The target was the lasso peptide biosynthesis B2 protein from Sphingomonas.

Target sequence: MPGRRLSPRDRDRRAPLALLAEAGRDIAAASLAIRRRPFRTLADRLEQPQQGAPADAETIYWVRRSVLAWGRRLPWRAKCFEQGLAAAWMLRRRGLAYELHYGANGGGGALKAHVWVTSGGAPVVGCENAADFSRLASFAG

Starting binder sequence: SKEELREKLVELLKEFIESLQKGEDAESEDNIKILEQIKELLKELAEDDEDSEEYEEMAEMLDEAKKKALIVLAYIIYFLYNKFPKVEFVQ

Here is the predicted structure of the unmutated complex.
């Protein structure tokens, strides 16, 4: 059969255990890094002199699903940042492009920050509400 | 008090971010004045503080790179997120 499209039934499938474990490890590592490392260190490690190839839709789908599966299971203070770092690291490990974006919104009671990730411009995680934020920085590899 | 100074810092950051949301240039005259106020507040926060070195570094970064203010503000917001509950990341 020529190229298979993702169907609603495919979206109900669980992420492969290996991807889920990788995402969980990266989220835990991101949570620790956010608590222990200065922003400069995280930014320097994300920036690479050359970007990878843009990820295809299937890879984006499984990376995103693997990262988001950990969503409500942990009591995180910086959920979008942890998920963004994990997605970026999973893409980098595969030689694929990532752009991690960092923005803020000052219109509410609290100053809100948000992190979202694209691969060659294609949305990976956190992009649904990205338009609500003024982008302050991007880090690519 | 330090808490009052941090609240002022958050309000200045919000003012700057709100101006960007309204389409103002980051390097506008009004925004440059906000950045100077942020710098002075960081220096004040640095006095007798366990985080004195970090506050001074951020103030120096603003001095050196006013044309790159956005990334320094991202740095300040990240630092405050770890120290002050009025800065939140999206859940």

All structures and outcomes here were predicted by computation, not measured in experiments.

## Round 1: F89Y

The predicted effect of F89Y on binding, judged against the starting design, was neutral. In the binder's strand, tyrosine kept phenylalanine's packing against target C80, F81, Y102 and A113 but left target A78. It gained a hydrogen bond to target Y102 while binder A74 lost one, perhaps an even trade. The mutation was dropped.

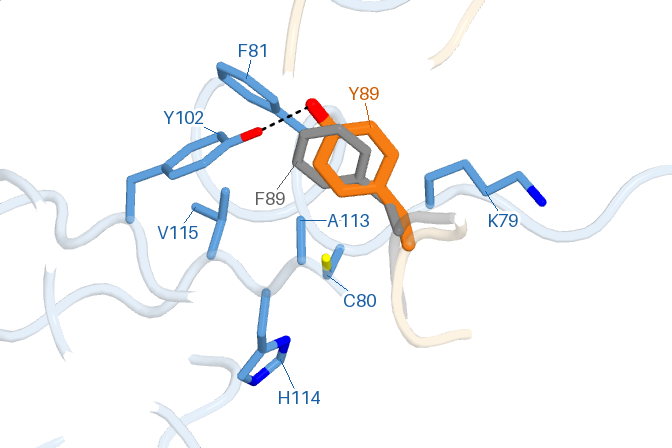
F89Y near target F81, Y102 and A113, with the old side chain gray, the new one orange and target residues blue. Dashes in these pictures mark polar contacts in a single prediction; the text counts only contacts that most of the models share.

## Round 2: V87I

With the binder carrying V87I, affinity was predicted to hold steady. This strand position rested against target L111 with either side chain, and the extra carbon found no new partner. The starting design remained the current lead.

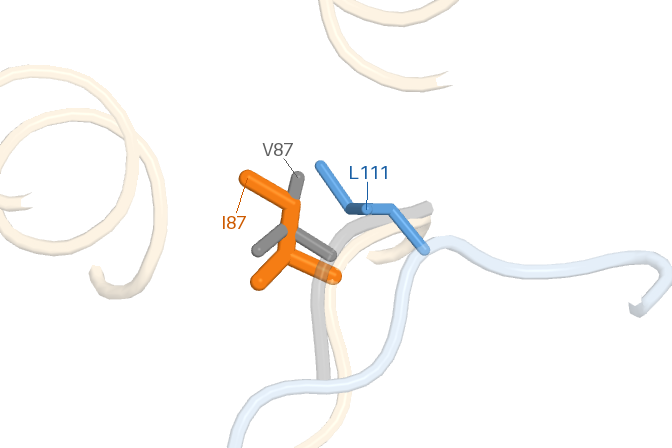
V87I beside target L111.

## Round 3: L70A and A74R

Calculations indicated that L70A with A74R strongly disfavored complex formation. Both helix 4 positions had packed against target L136, and that cover largely disappeared. The arginine reached target F39 and F139 and formed a salt bridge with target D44, apparently too little compensation for the lost hydrophobic packing. Neither mutation was kept.

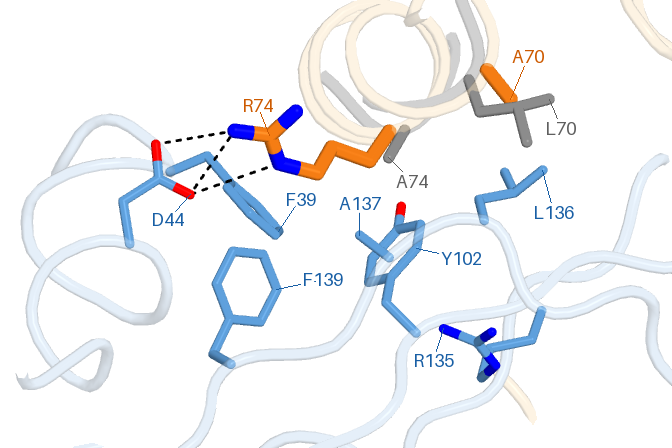
L70A and A74R among target F39, D44, Y102, L136 and F139.

## Round 4: I71K

With I71K installed, the design was predicted to be a superior binder, and it became the current lead. Like isoleucine, this helix 4 lysine lay against target F139, as its long hydrocarbon stem allows. Binder Y78 also picked up target P38, but the contacts did not clearly explain the gain.

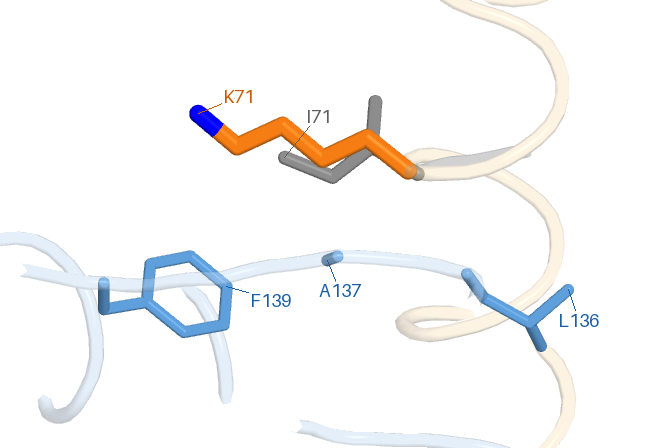
I71K near target L136, A137 and F139.

## Round 5: F89Y

Introducing F89Y into the current lead lowered its predicted affinity. The hydrogen bonds to target Y102 were exchanged as in round 1, but now binder Y81 and Q91 also lost bonds to the backbone of target R77, which may have tipped the balance. Phenylalanine stayed.

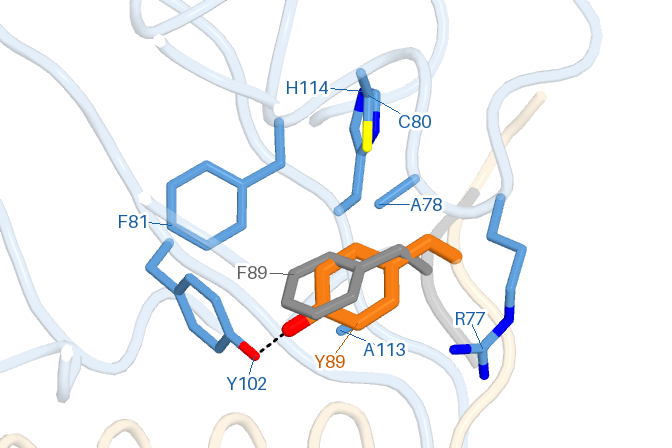
F89Y with target R77, A78, F81 and Y102.

## Round 6: K14L and K86P

K14L with K86P was predicted to make a looser binder than the current lead, and both were discarded. In helix 1, leucine still packed against the target's glycine-rich loop but lost lysine's hydrogen bonds to the G108 and G109 backbone there. Proline, which lacks an amide hydrogen, gave up the binder loop's backbone bond to target L111. Either loss could have mattered.

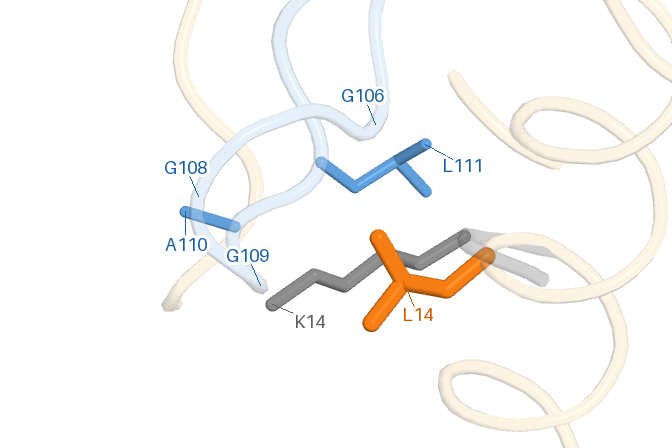
K14L against target G106, G108, G109 and L111.

## Round 7: Y78A and F89Y

The computed effect of Y78A with F89Y on binding was an improvement, and both entered the current lead. In helix 4, Y78 had touched target I34, P38, F39, L42 and F81 and hydrogen-bonded to the target backbone. Alanine packed only against target F39 and Y102, while binder Y89 again bonded to Y102. Removing the bulky ring may have relieved crowding.

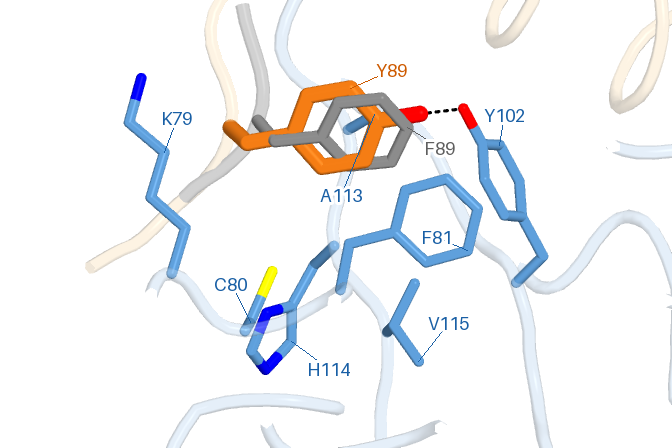
F89Y among target C80, F81, Y102 and A113.

## Round 8: K66P and F79D

With the binder carrying K66P and F79D, predicted affinity rose, and both were carried forward. Neither position, in a loop and helix 4 respectively, held a consistent target contact before or after, so contacts left the gain unexplained. Proline may have stiffened the loop, or aspartate may have suited the target's arginine-bearing surface.

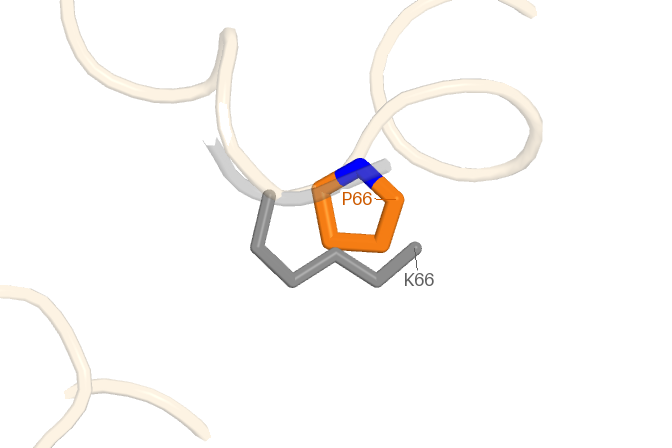
K66P, with no target residue close enough to draw.

## Round 9: I17V, E57K and K86E

Calculations indicated that I17V, E57K and K86E together were neutral toward complex formation. Valine in helix 1 exchanged target L136 for L111, lysine in helix 3 put a like charge beside target R40, and loop position 86 lost its backbone bond to target L111. A new bond from binder D79 to the target F39 backbone possibly compensated. The current lead stood.

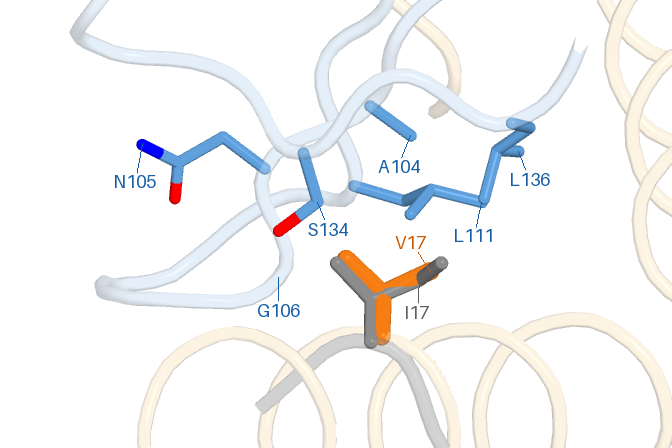
I17V near target A104, N105, G106 and L111.

## Round 10: E18Q, K86E and Q91N

With E18Q, K86E and Q91N installed, the design was modelled as an equivalent binder and was not adopted. Q18 in helix 1 added a hydrogen bond to the target backbone at G106, and the binder's terminal N91 did so at R77, K79 and C80. Binder E86 kept the bond to target L111. Such polar contacts compete with water, which may explain why they bought nothing.

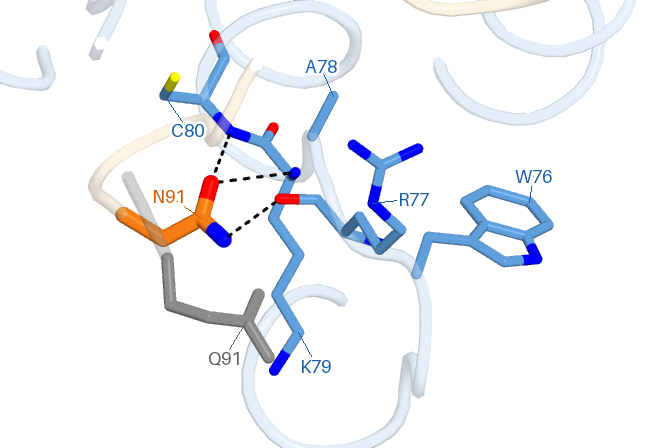
Q91N beside target R77, K79 and C80.

## Round 11: I17L, Y75V and K86H

Introducing I17L, Y75V and K86H lowered predicted affinity, so none was kept. Leucine retained isoleucine's partners, while histidine only grazed target A110 and L111. In helix 4, Y75 had spanned target F39, R40 and F139, whereas valine reached only F39. The lost aromatic packing was a plausible cause, though not an isolated one.

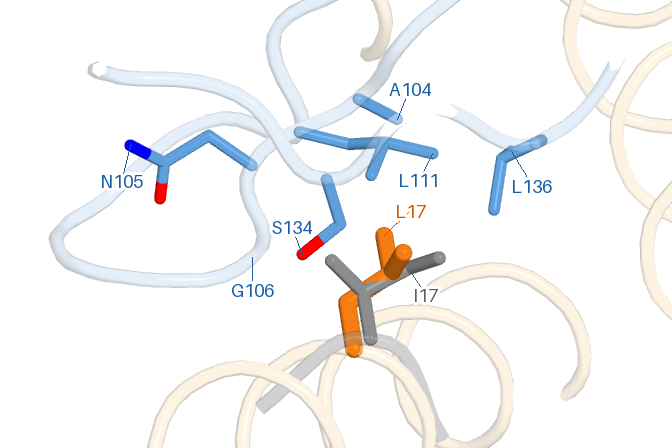
I17L near target A104, N105, G106 and L136.

## Round 12: Q21E and K86L

Q21E with K86L was predicted to make the binder neither tighter nor looser, leaving the current lead in place. In helix 1, glutamate lost target N105 but still bonded to the target G106 backbone. Binder L86 made no lasting contact, suggesting, as in round 9, that this position's backbone bond was dispensable.

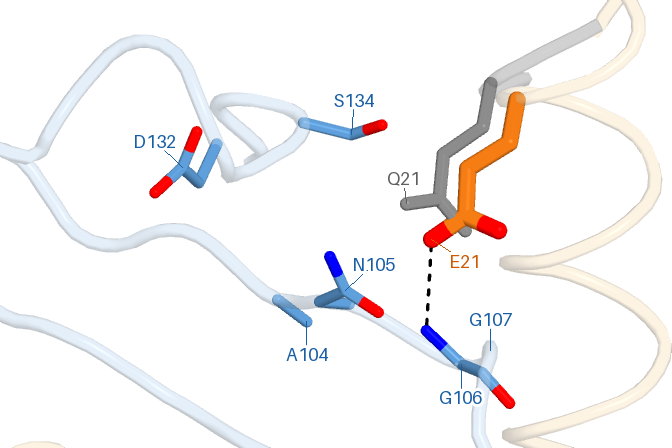
Q21E beside target N105 and G106.

## Round 13: E54S and L73W

The predicted effect of E54S with L73W on binding was neutral, and neither was retained. Serine in helix 3 gave up target P38 and the salt bridge to target R40, but binder E57 took over that bridge, perhaps cushioning the loss. In helix 4, tryptophan only brushed target L136, as leucine had.

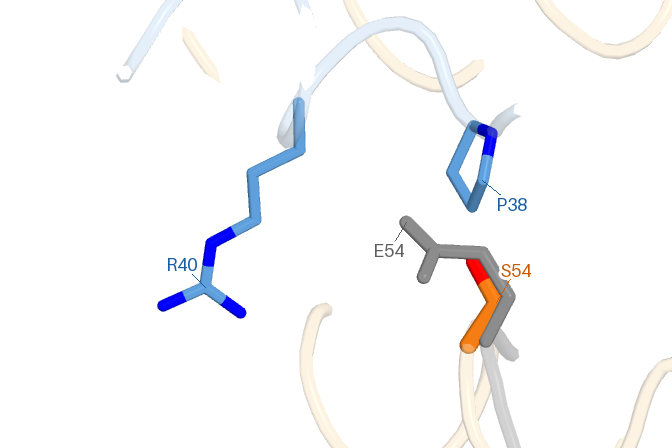
E54S near target P38 and R40.

## Round 14: L13E and E88R

With the binder carrying L13E and E88R, predicted affinity fell, and the pair was rejected. Glutamate in helix 1 largely lost leucine's packing against target L111, a poor partner for a charge. Strand position 88 lost its backbone bonds to target L111 and A113, possibly because target K112 repelled the arginine. The two effects could not be separated.

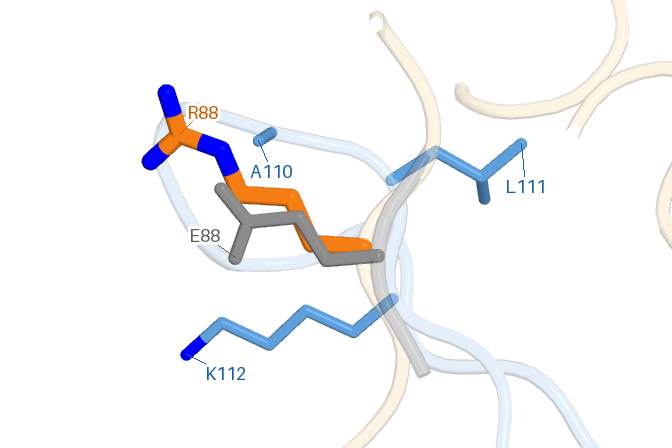
E88R alongside target A110, L111 and K112.

## Round 15: I17V

Calculations indicated that I17V alone was neutral toward complex formation. Valine held target A104, N105 and G106 but fell short of L136, so that contact seemed optional for this helix 1 position. Isoleucine stayed.

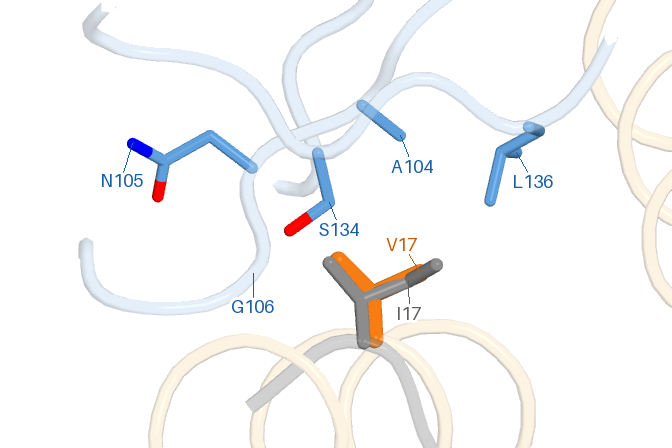
I17V with target A104, N105, G106 and L136.

## Round 16: A65P and Q91N

With A65P and Q91N installed, the design was expected to be an equivalent binder. Loop position 65 stayed off the interface, and the binder's terminal residue merely moved from target K79 to R77. The current lead was unchanged.

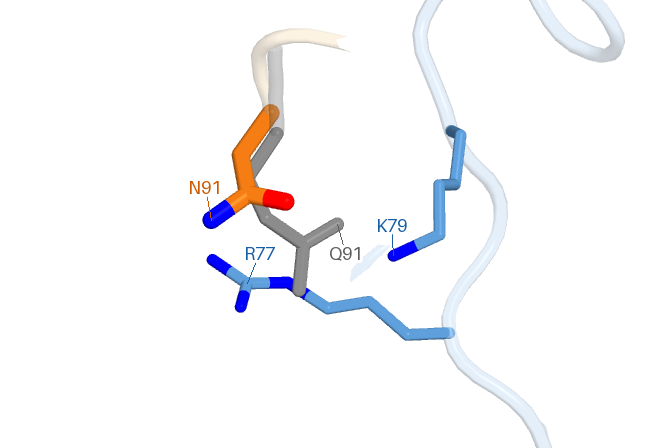
Q91N near target R77 and K79.

## Round 17: Y89F

Introducing the reversion Y89F preserved predicted affinity, and tyrosine stayed. Phenylalanine lost the hydrogen bond to target Y102 but kept the ring's packing and added target K79. The hydroxyl thus appeared unnecessary, pointing to Y78A as the likelier source of the gain in round 7.

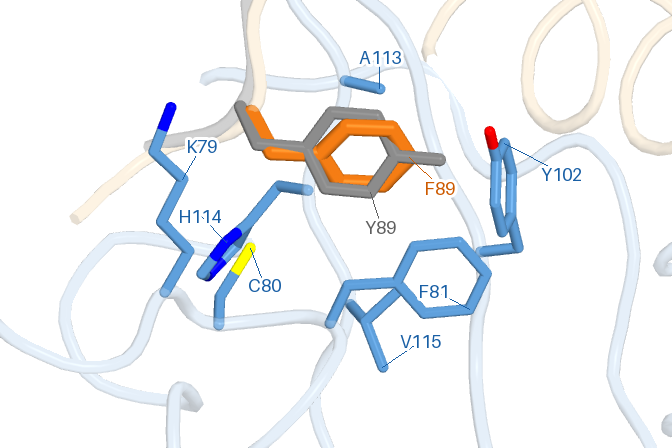
Y89F among target K79, F81, Y102 and A113.

## Round 18: Y81A, V87I and Q91N

Y81A, V87I and Q91N together were predicted to make a tighter binder, and all were kept. Alanine in helix 4 gave up a hydrogen bond to target R77, and the terminal asparagine stopped packing against target K79. Isoleucine settled against target L111, which valine by now only skimmed. That packing may have helped, but V87I had been neutral alone in round 2, so no single mutation could take the credit.

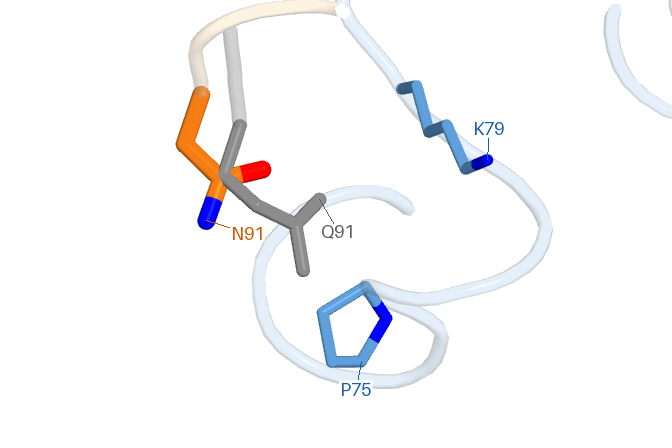
Q91N with target P75 and K79.

## The resulting design

The best design carried K66P, I71K, Y78A, F79D, Y81A, V87I, F89Y and Q91N. It had a confidently modelled interface and was predicted to bind far better than the starting design.

Final binder sequence: SKEELREKLVELLKEFIESLQKGEDAESEDNIKILEQIKELLKELAEDDEDSEEYEEMAEMLDEAPKKALKVLAYIIADLANKFPKIEYVN

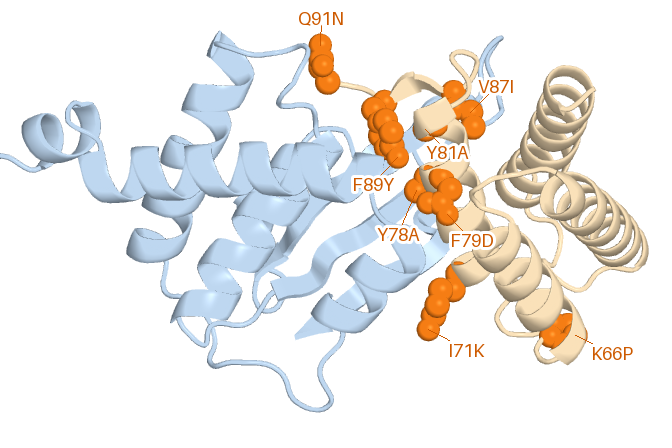
The final complex, with the target pale blue, the binder pale orange and side chains that differ from the start as orange spheres.

## What the target wanted

The predictions favored hydrophobic cover over target L111, from binder V10, L13, I77 and I87, and over target L136, from binder L70 and a small A74. They also favored a binder strand whose backbone paired with target L111 and A113 through E88 and V90, with an aromatic ring at 89 against target F81 and Y102. In the later designs, phenylalanine and tyrosine served equally there.

In helix 1, the preferred designs kept K14 bonded to the target's glycine-rich loop, while position 17 accepted isoleucine or valine. Helix 4 fared best with lysine at 71 against target F139, tyrosine at 75 across target F39, R40 and F139, and alanines at 78 and 81. Binder P66 and D79 were favored as a pair, and D79 bonded to the target F39 backbone in the final model.

The combinations to avoid put charges at 13 or 74 while reversing the charge at 88 or shortening L70, or removed K14's hydrogen bonds or Y75's ring alongside other changes. Because those mutations came in groups, their individual costs remained inferences. Extra polar contacts at binder positions 18 and 91 brought no predicted gain in affinity.